Client: What is the starting design, and how does it sit on its target?

Consultant: It is a nanobody against a PucR C-terminal helix-turn-helix domain-containing protein from Pseudomonadota.

Target sequence: MTQDARAAQHFVSETLGSLATASPILQKSLRVFLECGSNATEAAELLHSHRNTLLRRLEKAEELLPRPLRKCRLDVAAALEVLAWTQNEE

Starting nanobody: QVQLVESGGGLVQAGGSLRLSCTASGRSFSRLNVAWFRQAPGKEREFLATVDHSGTGIYYMDSVKGRFTISRDKGKNTVYLQMDSLKPEDTAVYYCTATDFSDIYNRYWGQGTQVTVSS

Backbone model:
Amino acid sequence: MTQDARAAQHFVSETLGSLATASPILQKSLRVFLECGSNATEAAELLHSHRNTLLRRLEKAEELLPRPLRKCRLDVAAALEVLAWTQNEE
Amino acid sequence: QVQLVESGGGLVQAGGSLRLSCTASGRSFSRLNVAWFRQAPGKEREFLATVDHSGTGIYYMDSVKGRFTISRDKGKNTVYLQMDSLKPEDTAVYYCTATDFSDIYNRYWGQGTQVTVSS
Repeated sequence: MTQDARAAQHFVSETLGSLATASPILQKSLRVFLECGSNATEAAELLHSHRNTLLRRLEKAEELLPRPLRKCRLDVAAALEVLAWTQNEE
Repeated sequence: QVQLVESGGGLVQAGGSLRLSCTASGRSFSRLNVAWFRQAPGKEREFLATVDHSGTGIYYMDSVKGRFTISRDKGKNTVYLQMDSLKPEDTAVYYCTATDFSDIYNRYWGQGTQVTVSS
């Protein structure tokens, strides 16, 4: 594992906490929500889910974060992107 | 679907700069999260940097942080990688890749552009 890979893994783990190892649907739900400018209706449409289902998933995802989302939105968005790009590199 | 074309590669002296471009053709540019990877001869392809479709999720690997800058130009359907303070170790084929942000497991890849940094 390279120094870059270790640093990225550390950033993801510190930023996402338990969300980093949670189910893909929770990770995807929060990532899409943030990328839609925190618009739940738009995010639910893109995820092909009911809005209430998305809201429950977002609630679960936020509970797994080590800090309140409102305090770290940019870091969380970046960490979810890094996770998405690096999970399937082999 | 989406086609990606990289450009801007070439030969440059150490300490120099290059700006790579990744132009997307297709109606979905606003939905694309984009990353840059590179592959040097005999090495694994490595992730360098990413920007999400909104411009808010940006990350750089430590080896390029402070030297490389990723940015988007929505009007031109283009993502840039500005590479400053280039080193011989940066010599590689550079690839842009993109995903629809709702489907992160379907990646689109460009053909790559060669960057060569001489001493």

Residues are numbered sequentially along each chain, not by an antibody scheme. The structures, and whether each change helps or hurts binding, are computed predictions that no measurement has checked.

The nanobody lies against a largely helical surface. Its A35, F37, F47, T50, T97, T99 and R107 surround target W85. Binder N33 hydrogen-bonds to target E35 and E81, binder Y59 rests on target A8, F11 and V82, and binder F101 meets target C36 and L46.

Client: What happens with T99R and Y105D together, both in CDR3?

Consultant: This mutant ranks higher and becomes the best design so far. Like the threonine, R99 lies against target W85, but it adds a salt bridge to target E81, despite sitting near the positive target R31. Y105 only grazes target P24, and D105 makes no lasting contact. The salt bridge is a plausible cause, though the two replacements are not separated.

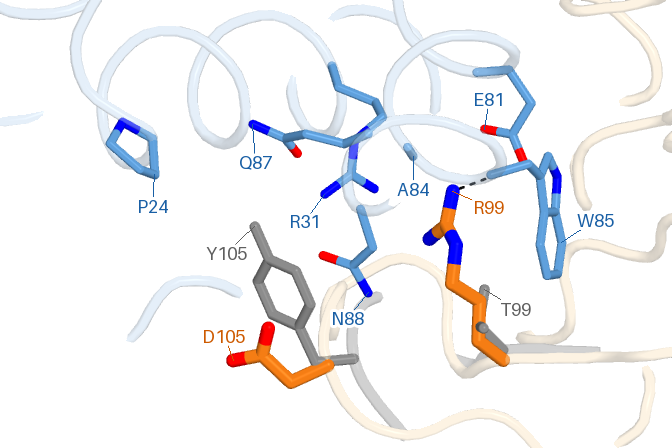
T99R and Y105D near target P24, R31, E81 and W85, with old side chains gray, new ones orange and target residues blue. Dashes in these pictures mark polar contacts in a single prediction; some don't hold up in repeat predictions, and the text doesn't count them.

Client: With those two kept, what about A35D in CDR1?

Consultant: It ranks far lower. The alanine touches target W85, whereas the aspartate loses that contact and puts a negative charge near target E81. The nanobody shifts, and its F47 leaves target W85 and T86. Charge repulsion in a snug spot is a likely reason.

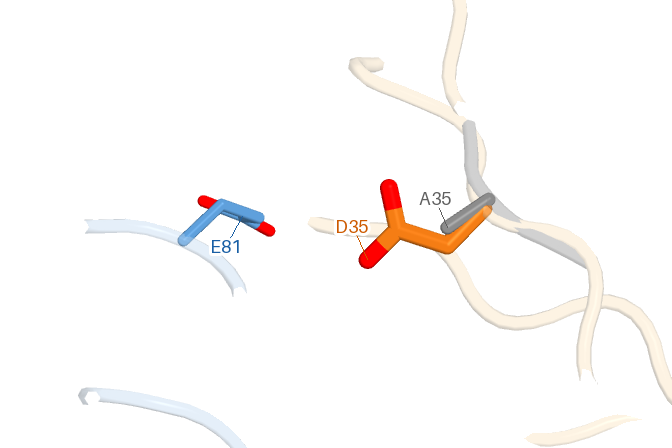
A35D beside target E81, with the old binder laid onto the new pose.

Client: And F101V with R107S, in CDR3?

Consultant: The pair is predicted to impair binding severely. F101 covers target E35, C36 and L46 and makes a backbone hydrogen bond to target R31, while valine keeps only the E35 contact. R107 lies along target W85 and hydrogen-bonds to the backbone of target A84 and W85, but serine hardly reaches W85. The nanobody moves, and either loss could be responsible.

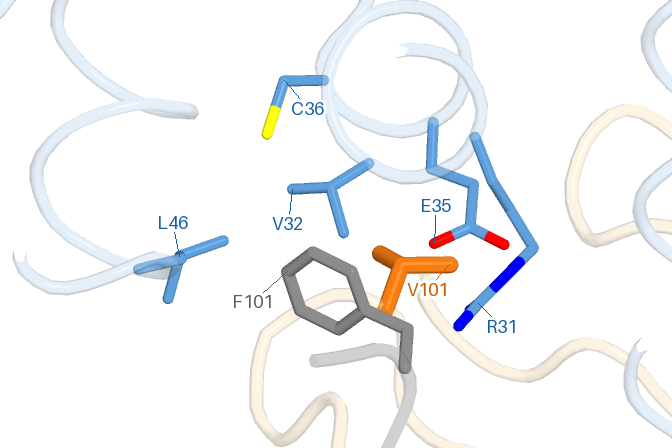
F101V with target R31, V32, E35, C36 and L46.

Client: How does Y59P in CDR2 fare?

Consultant: Much lower in the ranking. Tyrosine spans target A8, F11 and V82, whereas proline touches target F11 and A78, with the nanobody repositioned. Proline removes the broad ring and constrains the backbone, and both may matter.

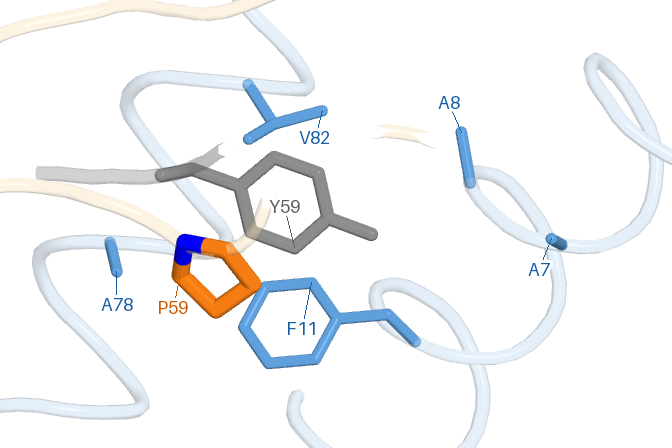
Y59P with target A8, F11, A78 and V82.

Client: What about Y59F at the same position?

Consultant: That ranks lower. Phenylalanine keeps target F11 and V82 but loses target A8. Since only the hydroxyl is removed, I infer that the whole tyrosine suits this patch better than a bare ring, although no hydrogen bond from it appears.

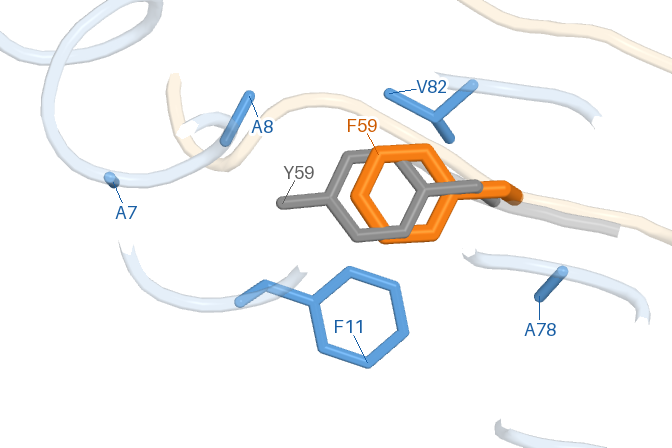
Y59F with target A8, F11 and V82.

Client: What does S102R do in CDR3?

Consultant: It is predicted to impair binding. The serine's backbone hydrogen bond to target K28 gives way to a salt bridge between the arginine and target E42. A new charge pair, which must compete with water, apparently does not repay what is disturbed.

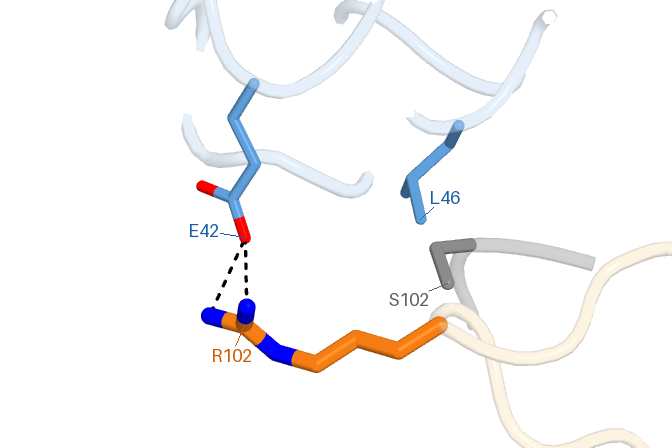
S102R with target E42 and L46, the old binder laid onto the new pose.

Client: And T50W in CDR2?

Consultant: This mutant ranks far lower. Threonine touches target E81 and W85 and hydrogen-bonds to W85. Tryptophan lies against target L74, A77 and A78 instead, and the displaced nanobody loses the hydrogen bond from its N33 to target E81. The large ring probably cannot fit where the threonine sits.

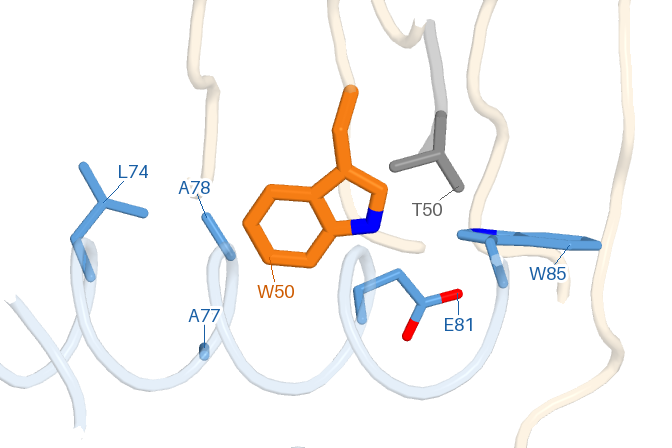
T50W with target L74, A77, A78, E81 and W85.

Client: How about D52N, also in CDR2?

Consultant: It is predicted to improve binding, giving a new best design so far. The aspartate presses against target E35, negative against negative. Asparagine is similar in size but neutral, and only brushes target E35 and E81. The gain therefore seems to come from relieving repulsion.

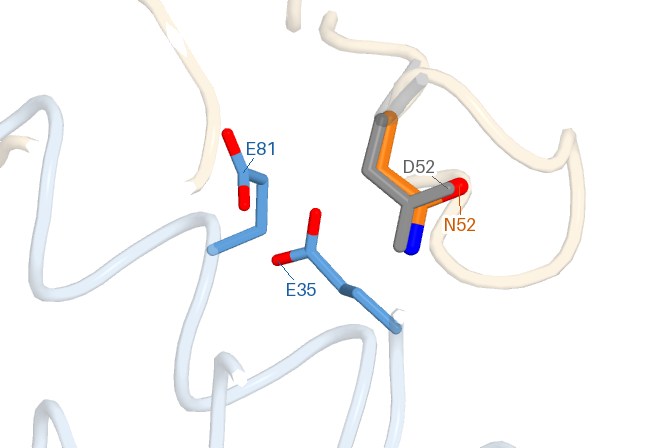
D52N with target E35 and E81.

Client: Carrying that forward, what do N52Y and R99L do together?

Consultant: They rank far lower. No reliable arrangement of the complex emerges, so there are no new contacts to interpret. Tyrosine adds bulk beside target E35 and E81, and leucine cannot form the arginine's salt bridge to E81, but this mutant cannot apportion the blame.

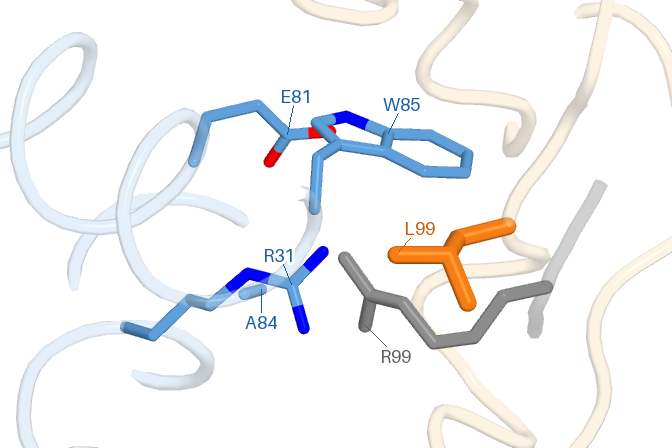
R99L with target R31, E81, A84 and W85.

Client: What comes of G57L in CDR2?

Consultant: It ranks higher and is now the best design so far. Glycine has no side chain and scarcely meets target A77 and A78. Leucine settles against both, and against target E81. Small alanines leave room on a helix face, and covering them with a nonpolar group plausibly outweighs the contacts lost elsewhere, including that of binder Y59 with target A8.

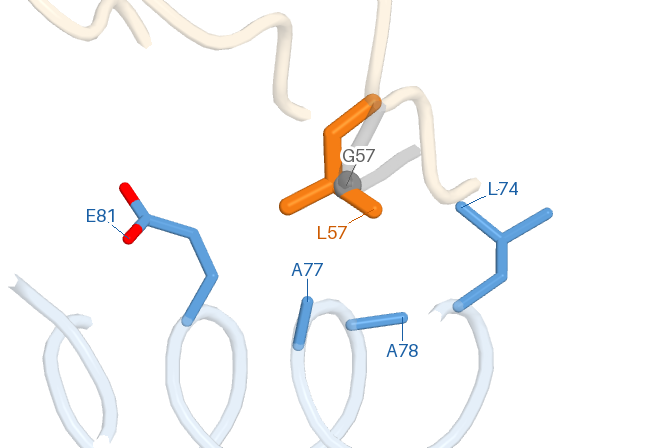
G57L with target L74, A77, A78 and E81.

Client: And going from that leucine to L57I?

Consultant: The ranking is about the same, so leucine stays. Isoleucine still covers target A77 and A78 but misses target E81, which suggests that covering the alanines is the useful part.

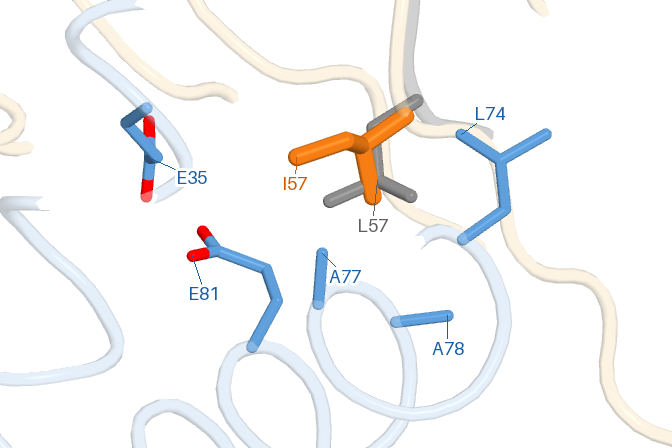
L57I with target A77, A78 and E81.

Client: What about N33E in CDR1?

Consultant: Predicted binding is essentially unchanged, and it is not adopted. Asparagine hydrogen-bonds to target E35 and E81, while glutamate brings a like charge near both and touches target W85. Binder R99 also trades its salt bridge to target E81 for contacts with target A84 and escapes target R31. These changes may offset one another, but the contacts do not clearly explain the tolerance.

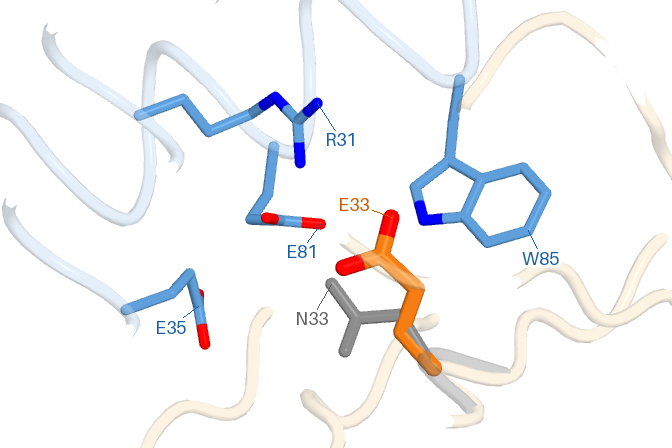
N33E with target R31, E35, E81 and W85.

Client: How does T50I compare?

Consultant: It is predicted to impair binding greatly. Isoleucine touches target E81 but loses both the threonine's contact with target W85 and its hydrogen bond there. Binder F47 comes off that tryptophan too. Taken with T50W, this suggests that the position needs a small side chain with a hydroxyl.

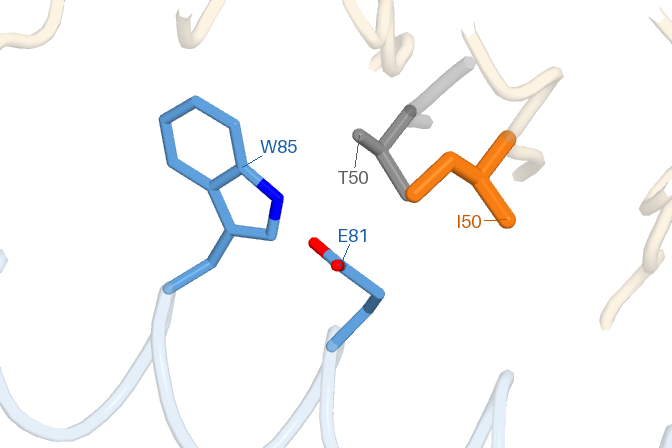
T50I with target E81 and W85.

Client: And N33P with V34F, both in CDR1?

Consultant: The pair ranks lower. Proline touches target W85 but gives up the hydrogen bonds to target E35 and E81. Binder position 34 only skims target W85 with either side chain. N33E loses the same bonds without penalty, so an altered loop shape from either replacement may be the better explanation.

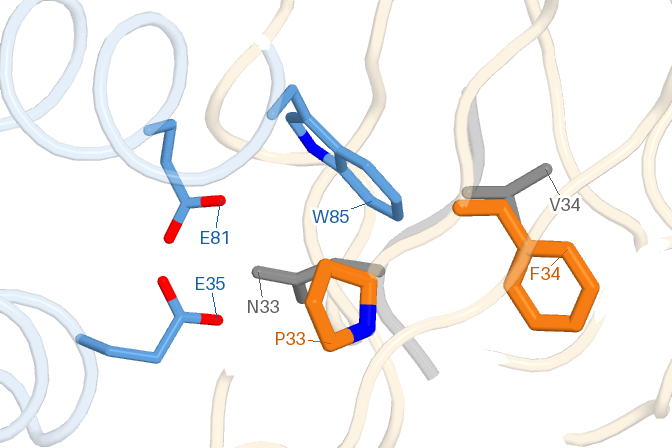
N33P and V34F with target E35, E81 and W85.

Client: What does I104V do in CDR3?

Consultant: It ranks about level, and isoleucine is kept. I104 touches target K28 and makes a backbone hydrogen bond to target N88, whereas valine has only glancing contact with target R31 and A84. The isoleucine's contacts seem to contribute little.

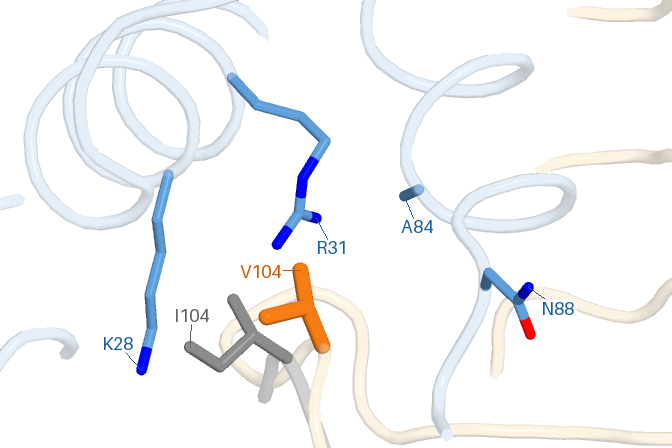
I104V with target K28, R31, A84 and N88.

Client: And T97V, in the same loop?

Consultant: There is no real change in rank, so threonine remains. The two side chains have similar shapes and both rest against target W85. Unlike binder T50, this threonine makes no hydrogen bond to the target, which may be why its hydroxyl is dispensable.

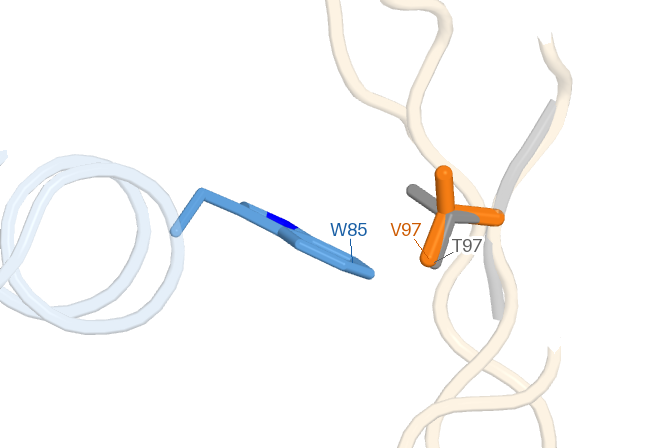
T97V with target W85.

Client: What happens with A35F in CDR1?

Consultant: It ranks far lower. Phenylalanine keeps the alanine's contact with target W85 and adds target E81, but the nanobody changes position. Binder N33 loses target E81, and binder F47 loses target W85. Together with A35D, this points to a space with little room for anything beyond alanine.

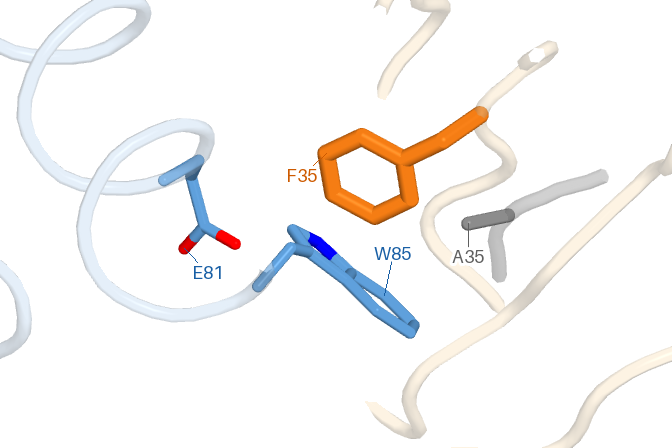
A35F with target E81 and W85.

Client: How about N33F combined with R99L?

Consultant: Predicted binding holds roughly steady, and neither is carried forward. F33 exchanges the asparagine's hydrogen bonds for broad contact with target R31, E35, E81, A84 and W85. L99 gives up the salt bridge to target E81 and lies against target A84 and W85. Nonpolar contact may be substituting for polar bonds. Since leucine is tolerated here, N52Y becomes the stronger suspect in the earlier pair, though the surrounding residues differ.

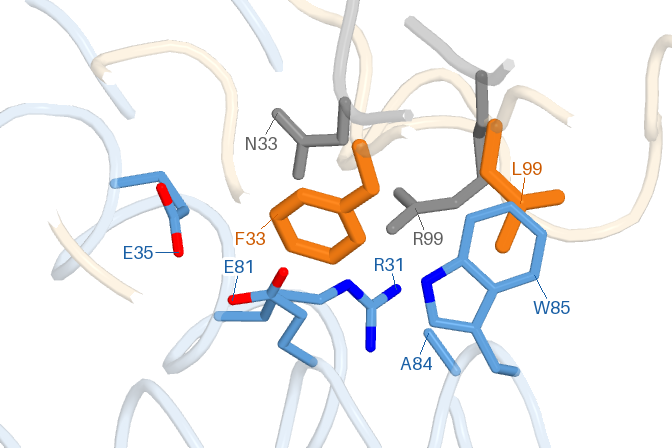
N33F and R99L with target R31, E35, E81, A84 and W85.

Client: And F101V by itself?

Consultant: It ranks lower. Valine only grazes target E35 and L46, which the phenylalanine covers, and the backbone hydrogen bond to target R31 is lost. This isolates a cost for replacing the ring, probably through lost reach. The steeper fall with R107S hints that the arginine matters too, although that mutant comes from an earlier design.

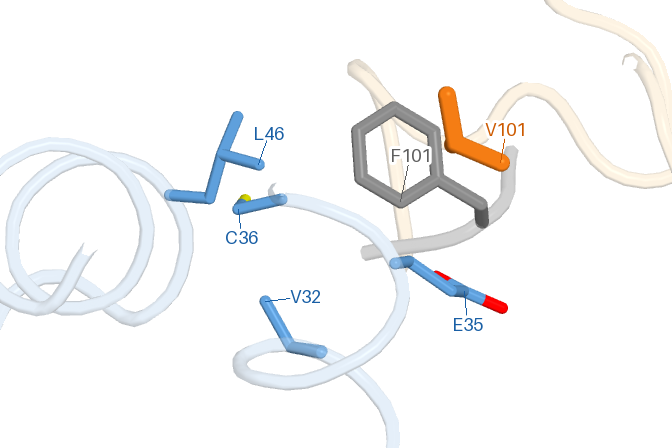
F101V with target V32, E35, C36 and L46.

Client: Which design is best overall?

Consultant: The one carrying D52N, G57L, T99R and Y105D. It ranks far higher than the start, and its interface is predicted with confidence.

Final nanobody: QVQLVESGGGLVQAGGSLRLSCTASGRSFSRLNVAWFRQAPGKEREFLATVNHSGTLIYYMDSVKGRFTISRDKGKNTVYLQMDSLKPEDTAVYYCTARDFSDIDNRYWGQGTQVTVSS

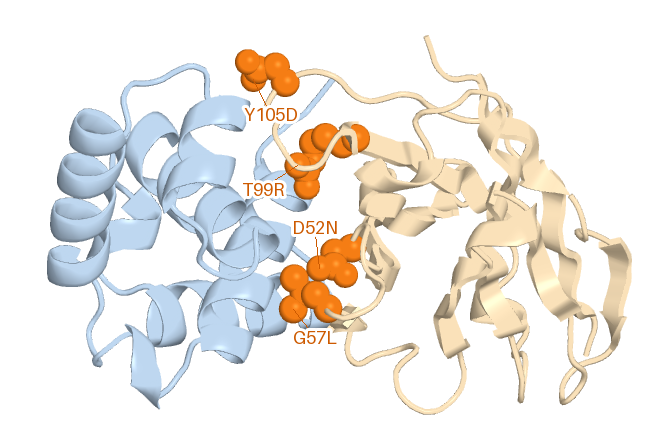
The whole final complex, with the target pale blue, the binder pale orange and side chains that differ from the start as orange spheres.

Client: So what does this target want from a binder?

Consultant: The predictions favor a close fit around target W85, with a small alanine at binder position 35 and a hydrogen-bonding threonine at 50, alongside binder F47 and R107. Near the acidic target E35 and E81, they favor neutral asparagine over aspartate at binder 52. Arginine at binder 99 can pair with target E81, though F33 with L99 does about as well.

Further out, they favor leucine or isoleucine at binder 57 over target A77 and A78, tyrosine at binder 59 against target F11 and V82, and phenylalanine at binder 101 against target E35 and L46. Binder positions 97 and 104 tolerate valine.

In the binder, the predictions argue against bulk at 35 or 50, negative charge at 35 or 52, proline at 59, a short side chain at 101 and arginine at 102. An added contact seems to be of little use when it displaces the residues around target W85.